# Fitting a minibinder to an XRE-family helix-turn-helix domain

How do you cover a patch of small and branched hydrophobic side chains when charged groups and exposed backbone lie all around it? That is the problem posed by our target, the XRE-family helix-turn-helix domain of a DNA-binding transcriptional regulator from Nocardiaceae.

Here is the target: MHTTVRTHTLARMSKAPEIKIHHRMRIAREEAGFEQGQLAELVGVSRNTISAAEKGRTAPRRILINAWAVACDVPVDWLITGETQT

And here is our 84-residue starting binder: SRAERIRRTIKRYKAILRELRDLWGEHRELRLAGGVFLLYANELEEGGVDDPEVLEFFRRALRRLRRAIRRVLREERRGRRRRR

The two are predicted to dock like this:
């Protein structure tokens, strides 16, 4: 005797939420040991610019992404894509 | 012109950073501020001085770099004792 309920369970697969650039930007800052104001000063932007980028409220320009990577000492490719490329 | 002044400033601070390169390992702030300055400086050299946002980032990064240089030189002067 089979149960048919199994098919509905198997057809719906859960997925982890996508980790996006603004999540990795926050991770990079926190792992580097900076508060938002400290990173803002190092990068040369306002603290609100840091906060908005980390919340995904703004799409940062590439120059800001590059500066963030340098300031936090992380690979820029990891910041952009989540992958380390060589 | 403004472009010429910016290029002279970039050249000056690149030379200073090269002279201080042996101190980068001991002074995280100098290393990181120098890296951000160089990033913006190279952007201005390649893309020109016409982007007001990049210019503002550059100016702020330069102020931070100048502060880091002064702090490093003060710390090196205080910590330097000729050990004989």
């Amino acid at each position: 005797m089979h149960t048919t309920v199994r098919t509905h369970t198997l057809a719906r697969m859960s997925k982890a939420p996508e980790i996006k650039i603004h999540h990795r930007m926050r991770i990079a800052r926190e792992e580097a040991g900076f508060e938002q104001g400290q990173l803002a000063e190092l990068v040369g932007v306002s603290r609100n610019t840091i906060s908005a980028a980390e919340k995904g409220r703004t799409a940062p320009r590439r120059i800001l992404i590059n500066a963030w990577a340098v300031a936090c000492d992380v690979p820029v490719d990891w910041l952009i894509t989540g992958e380390t490329q060589t | 012109s403004r472009a010429e002044r910016i290029r002279r400033t970039i050249k000056r601070y690149k030379a200073i950073l090269r002279e201080l390169r042996d101190l980068w390992g001991e002074h995280r702030e100098l290393r990181l501020a120098g890296g951000v300055f160089l990033l913006y400086a190279n952007e201005l050299e390649e893309g020109g001085v016409d982007d007001p946002e990049v210019l503002e980032f550059f100016r702020r990064a330069l102020r931070r770099l100048r502060r880091a240089i002064r702090r490093v030189l003060r710390e090196e002067r205080r910590g330097r004792r000729r050990r004989r």

Every structure you meet, and every gain, loss or tie, is a computational estimate rather than a measurement.

The binder's second and third helices face a patch that includes target Leu42, Ile63, Ala67, Val70 and Ala71, bordered by Glu41, Arg61 and Asp73. Each change is made in the binder and compared with the best design so far, the baseline.

## Leu39 to Val

There is reason to expect that Leu39 to Val makes binding much stronger. On helix 2, the leucine rests against target Ile63, Asn66 and Ala67. The shorter valine keeps these and adds Val70, while binder Leu32 and Glu53 lose their packing against target Phe34 and Arg61. So modest a rearrangement hardly explains the size of the gain. This becomes the baseline.

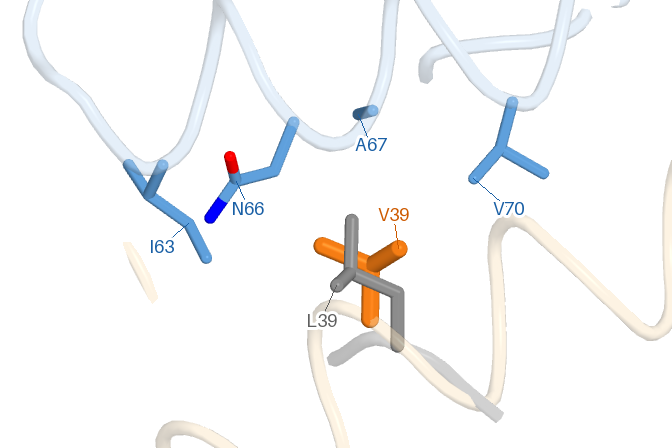
Leu39 to Val beside target Ile63, Asn66, Ala67 and Val70, with the old side chain gray, the new one orange and the target blue. Dashes in these pictures mark polar contacts in a single prediction; the discussion ignores those that don't recur across predictions.

## Ala68 to Ile

Introduce Ala68 to Ile and what you get is a large predicted improvement in binding. Neither side chain, on helix 3, keeps contact with the target. The added hydrophobic bulk might brace the binder's own fold, but that is conjecture. We carry it forward.

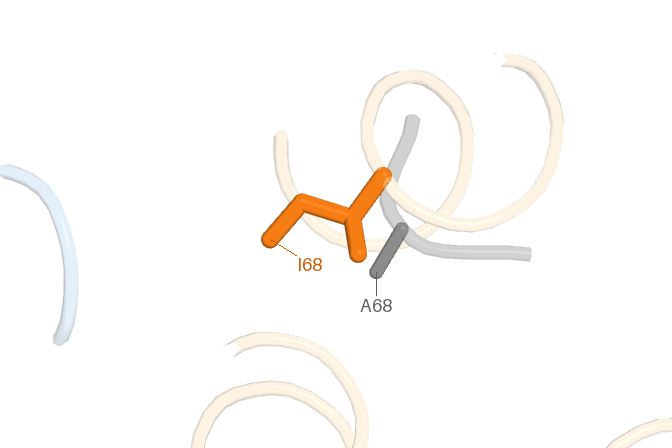
Ala68 to Ile, with no target residue near enough to draw.

## Ile6 to Val, Phe57 to Met and Arg64 to Ala

These changes together, on the target: probable improvement. Position 6, on helix 1, stays off the interface. On helix 3, the flexible Met57 keeps the phenylalanine's contact with target Val45 and also reaches Leu64. Arg64 lies along target Glu41 and Leu42, with a salt bridge to the glutamate, whereas alanine merely grazes Glu41. We cannot divide the credit, and all three enter the baseline.

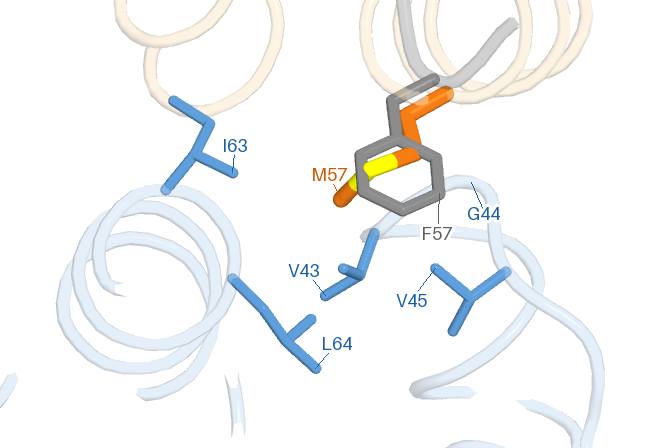
Phe57 to Met among target Val43, Gly44, Val45, Ile63 and Leu64.

## Tyr40 to Trp

We evaluate Tyr40 to Trp, and the computed call on binding is unfavorable. On helix 2, both rings hydrogen-bond to the backbone of target Val43 and touch Ile63 and Ala67, but tryptophan loses the packing against Val43. Binder Met57 and Arg60 also lose packing against target Leu64 and Val45. The larger ring perhaps unsettles its neighbors, and we keep tyrosine.

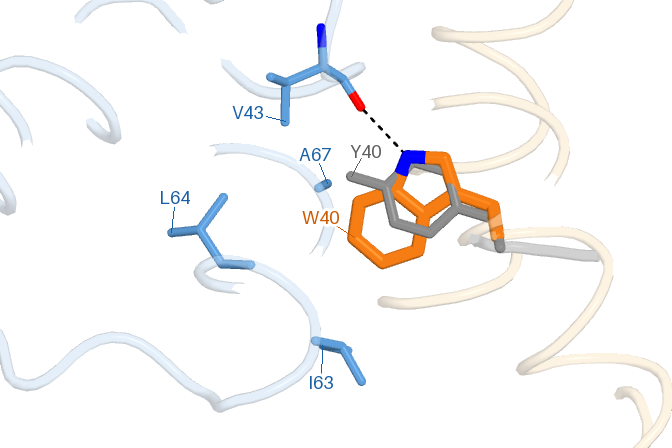
Tyr40 to Trp with target Val43, Ile63, Leu64 and Ala67.

## Val39 to Leu

Where Val39 to Leu is made, predicted affinity is preserved. Leucine trades target Val70 for Ile63, while binder Val36 picks up Val70 and Met57 picks up Ile63. Notice that this reverses our first change without undoing its gain, so valine's advantage apparently depends on the surrounding sequence. Valine stays.

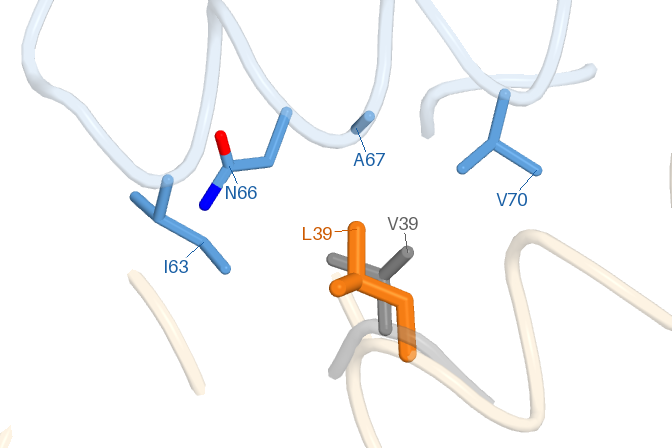
Val39 to Leu beside target Ile63, Asn66, Ala67 and Val70.

## Glu53 to Leu

We can expect that Glu53 to Leu makes binding neither stronger nor weaker. On helix 3, a salt bridge to target Arg61 gives way to nonpolar contact with the same residue, which may compensate. The baseline stands.

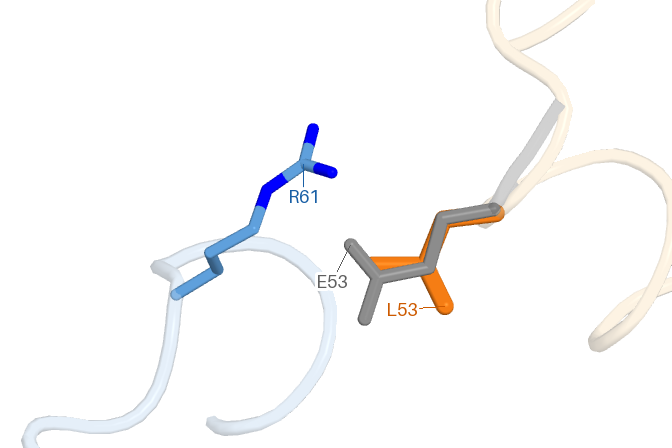
Glu53 to Leu next to target Arg61.

## Glu43 to His, Arg59 to Asp and Arg82 to Pro

Introduce these together and you get no real shift in predicted binding. On helix 2, histidine touches target Ile63 just as glutamate does, and positions 59 and 82, on helix 3, make no lasting target contact. Binder Val54 gains Ile63, while Leu32 and Met57 lose target Ala71 and Leu64. We keep none of them.

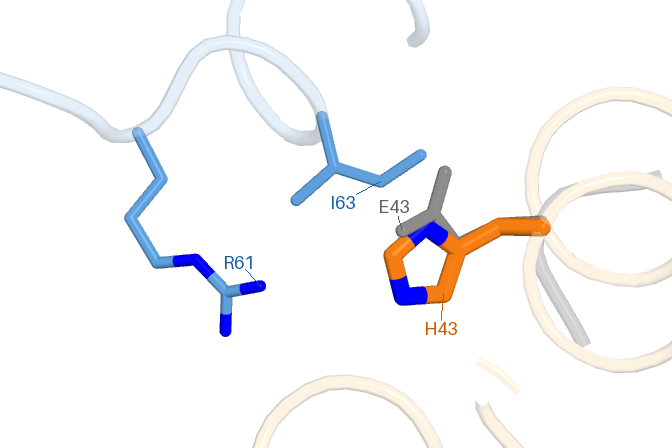
Glu43 to His near target Arg61 and Ile63.

## Val54 to Ile

Val54 to Ile on the target: probable wash. This helix 3 valine only brushes target Arg61 and Ile63, and the longer isoleucine settles against Arg61. Binder Met57 swaps target Leu64 for Ile63, and Arg67 adds packing against Glu41. The extra contact brings no evident benefit, so valine remains.

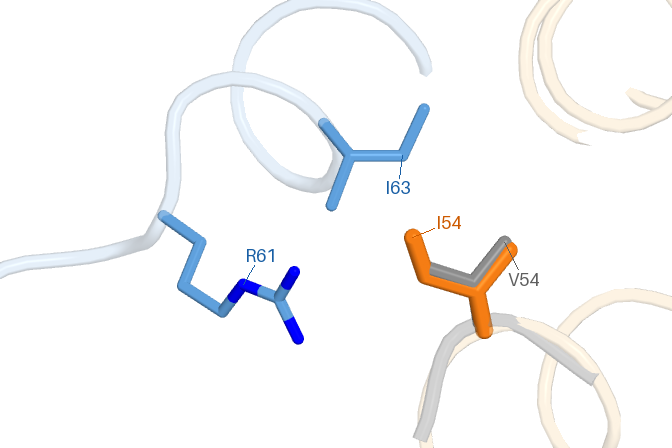
Val54 to Ile near target Arg61 and Ile63.

## Ala64 to Lys

We evaluate Ala64 to Lys, and the computed call is neutral. Lysine restores what the original arginine had: contact with target Glu41 and Leu42, and the salt bridge to Glu41. An exposed ion pair may barely repay the cost of shedding water. Alanine stays.

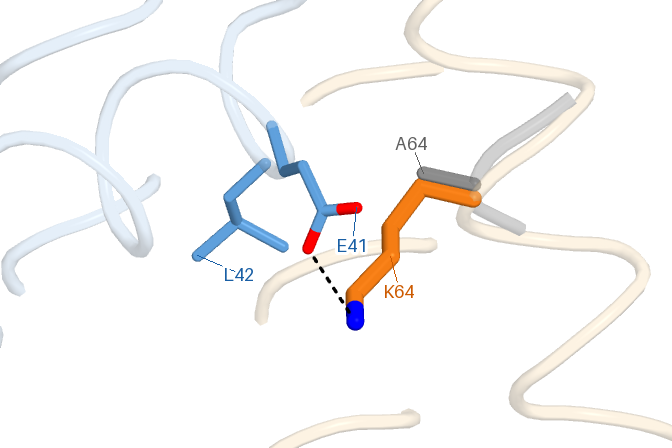
Ala64 to Lys beside target Glu41 and Leu42.

## Ala33 to Lys

Where Ala33 to Lys is made, predicted affinity slips. This helix 2 alanine just skims target Leu42, whereas lysine lies against it and forms a salt bridge with Glu41. But binder Arg28 loses its hydrogen bond to the backbone of target Ala32, and binder Leu32 loses Phe34 and Ala71. The long side chain may be displacing this end of the helix, and we leave it out.

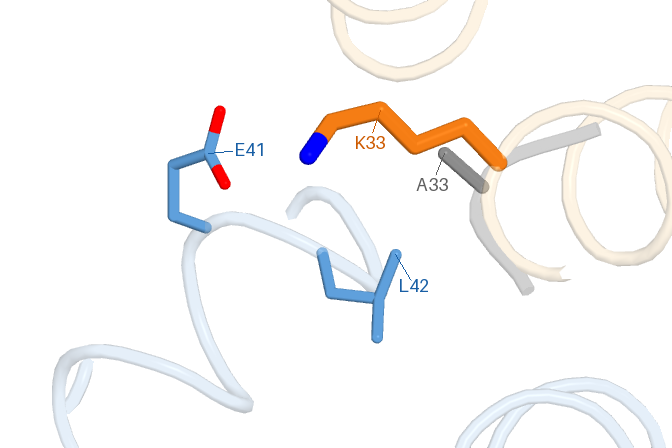
Ala33 to Lys beside target Glu41 and Leu42.

## Glu43 to Gln

There is reason to expect that Glu43 to Gln leaves binding much as it is. The amide has a similar shape and still meets target Ile63, suggesting that the charge contributes little. The baseline holds.

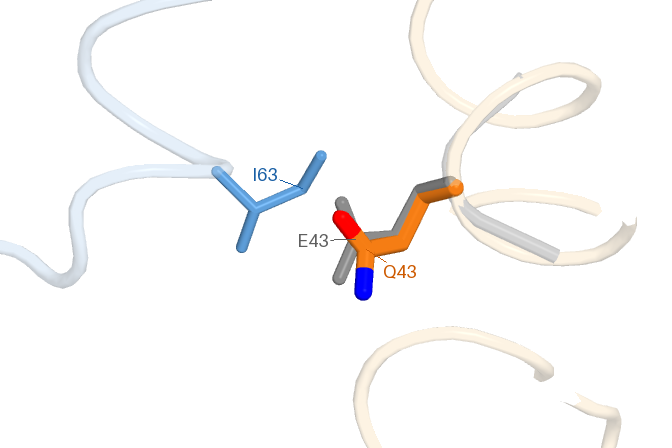
Glu43 to Gln against target Ile63.

## Arg67 to Gln

Introduce Arg67 to Gln and you get no shift in modelled binding. On helix 3, the salt bridge to target Glu41 dwindles to a glancing contact, and binder Leu32 loses target Ala71. The bridge looks dispensable, but with nothing gained, arginine stays.

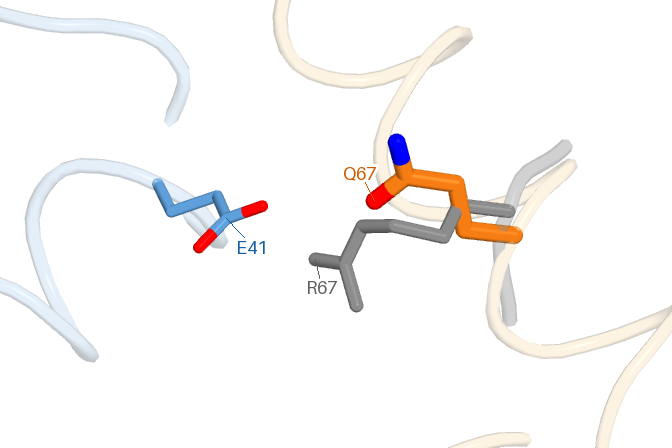
Arg67 to Gln near target Glu41.

## Glu43 to Asn

Glu43 to Asn on the target: probably no difference. The shorter side chain still reaches target Ile63, though binder Leu32 loses Phe34 and Ala71. We keep glutamate.

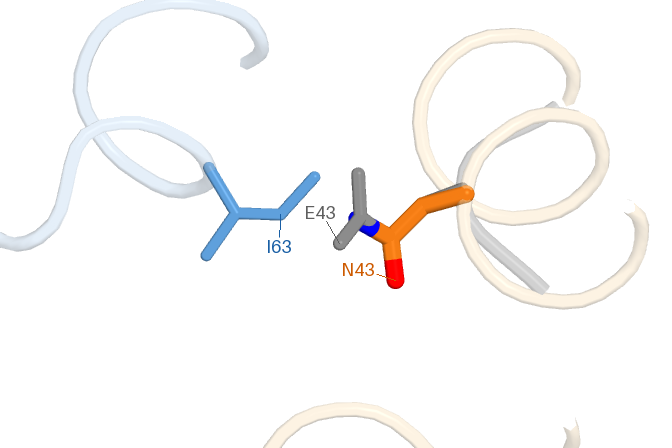
Glu43 to Asn against target Ile63.

## Arg67 to Gly

We evaluate Arg67 to Gly, and the predicted effect on binding is neutral. With the side chain gone, so is the salt bridge to target Glu41, and binder Leu32 again loses Ala71. As with glutamine, the ion pair seems to matter little. The baseline is unchanged.

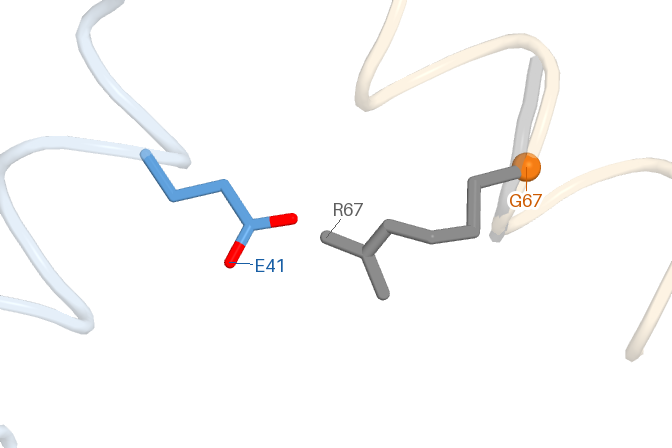
Arg67 to Gly near target Glu41.

## Glu43 to Met

Where Glu43 to Met is made, computed affinity holds steady. A nonpolar side chain might seem a natural partner for target Ile63, yet it makes the same contact as glutamate. We do not adopt it.

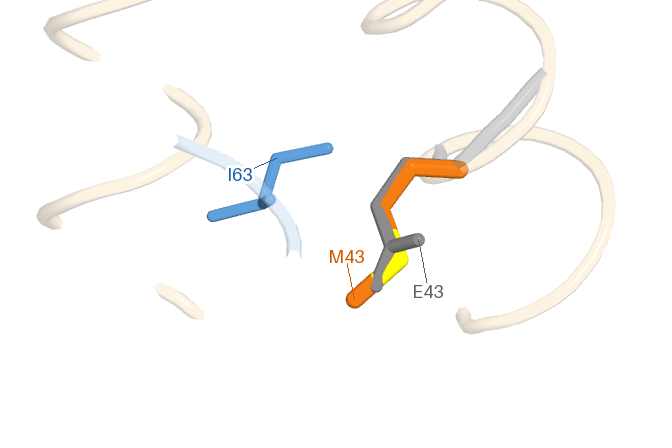
Glu43 to Met against target Ile63.

## Arg28 to Tyr, Val36 to Ile and Asp51 to Glu

There is reason to expect that these changes together make binding much weaker. On helix 2, Tyr28 gives up the arginine's hydrogen bond to the backbone of target Ala32, and Ile36 keeps Leu42 and Ala71 but trades Val43 for Val70. In the loop, Glu51 retains the salt bridge to target Arg61. Binder Leu32 and Arg60 lose packing against target Asp73 and Val45. The lost hydrogen bond and added bulk are plausible causes, but neither is isolated. We discard the set.

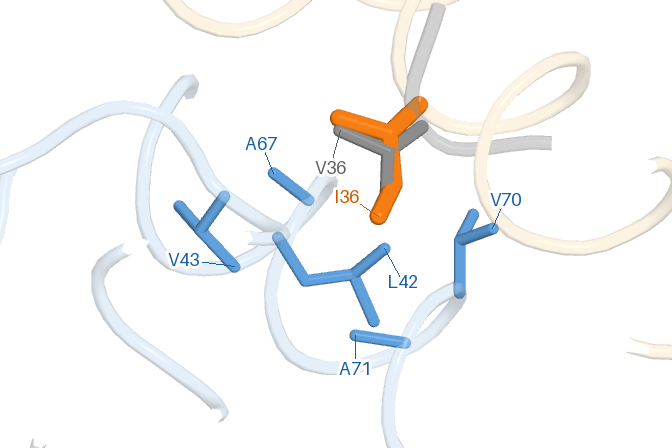
Val36 to Ile among target Leu42, Val43, Ala67, Val70 and Ala71.

## Arg31 to His

Introduce Arg31 to His and predicted binding stays about level. The shorter histidine, on helix 2, loses the salt bridge to target Asp73, and binder Leu32 loses Phe34. This ion pair also appears expendable. Arginine remains.

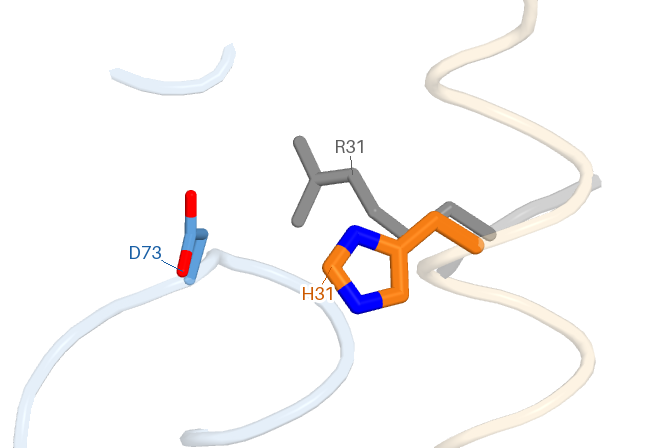
Arg31 to His near target Asp73.

## Glu43 to His

Glu43 to His, by itself, on the target: probable wash. Histidine keeps the contact with target Ile63, which binder Val39 and Val54 now also touch. Binder Arg28 loses its backbone hydrogen bond, and Leu32 and Met57 lose target Phe34 and Leu64. So that hydrogen bond can go without an evident penalty, at least here. The baseline stands.

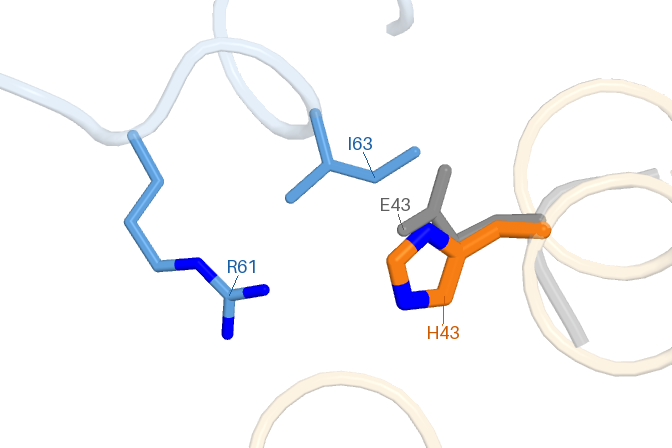
Glu43 to His near target Arg61 and Ile63.

## What this target wants

The best design carries Ile6 to Val, Leu39 to Val, Phe57 to Met, Arg64 to Ala and Ala68 to Ile. It is predicted to bind far better than the start, with a confidently modelled interface.

Its sequence is: SRAERVRRTIKRYKAILRELRDLWGEHRELRLAGGVFLVYANELEEGGVDDPEVLEMFRRALRALRRIIRRVLREERRGRRRRR

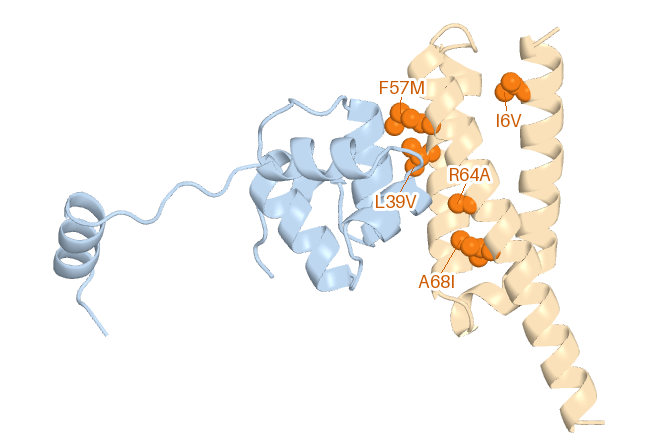
The final complex, with the target pale blue, the binder pale orange and side chains that differ from the start as orange spheres.

The predictions favor a hydrophobic face on helix 2, built from binder Leu32, Val36, Val39 and Tyr40, covering target Phe34, Leu42, Val43, Ile63, Ala67, Val70 and Ala71. Position 40 prefers tyrosine to tryptophan, and position 39 suits valine, although leucine matches it in the later baseline. On helix 3, Met57 meets target Val45 and Leu64, while Arg60, never varied, hydrogen-bonds to the Val45 backbone. Isoleucine is favored over alanine at binder position 68, despite making no lasting target contact.

Around the edge, the predictions are permissive. Binder position 43 accepts charged, polar and nonpolar side chains, and individual salt bridges from positions 31, 53, 64 and 67 make little difference. They disfavor tryptophan at 40, lysine at 33, and the combination of Tyr28, Ile36 and Glu51. On this surface, close fit appears to count for more than additional ion pairs.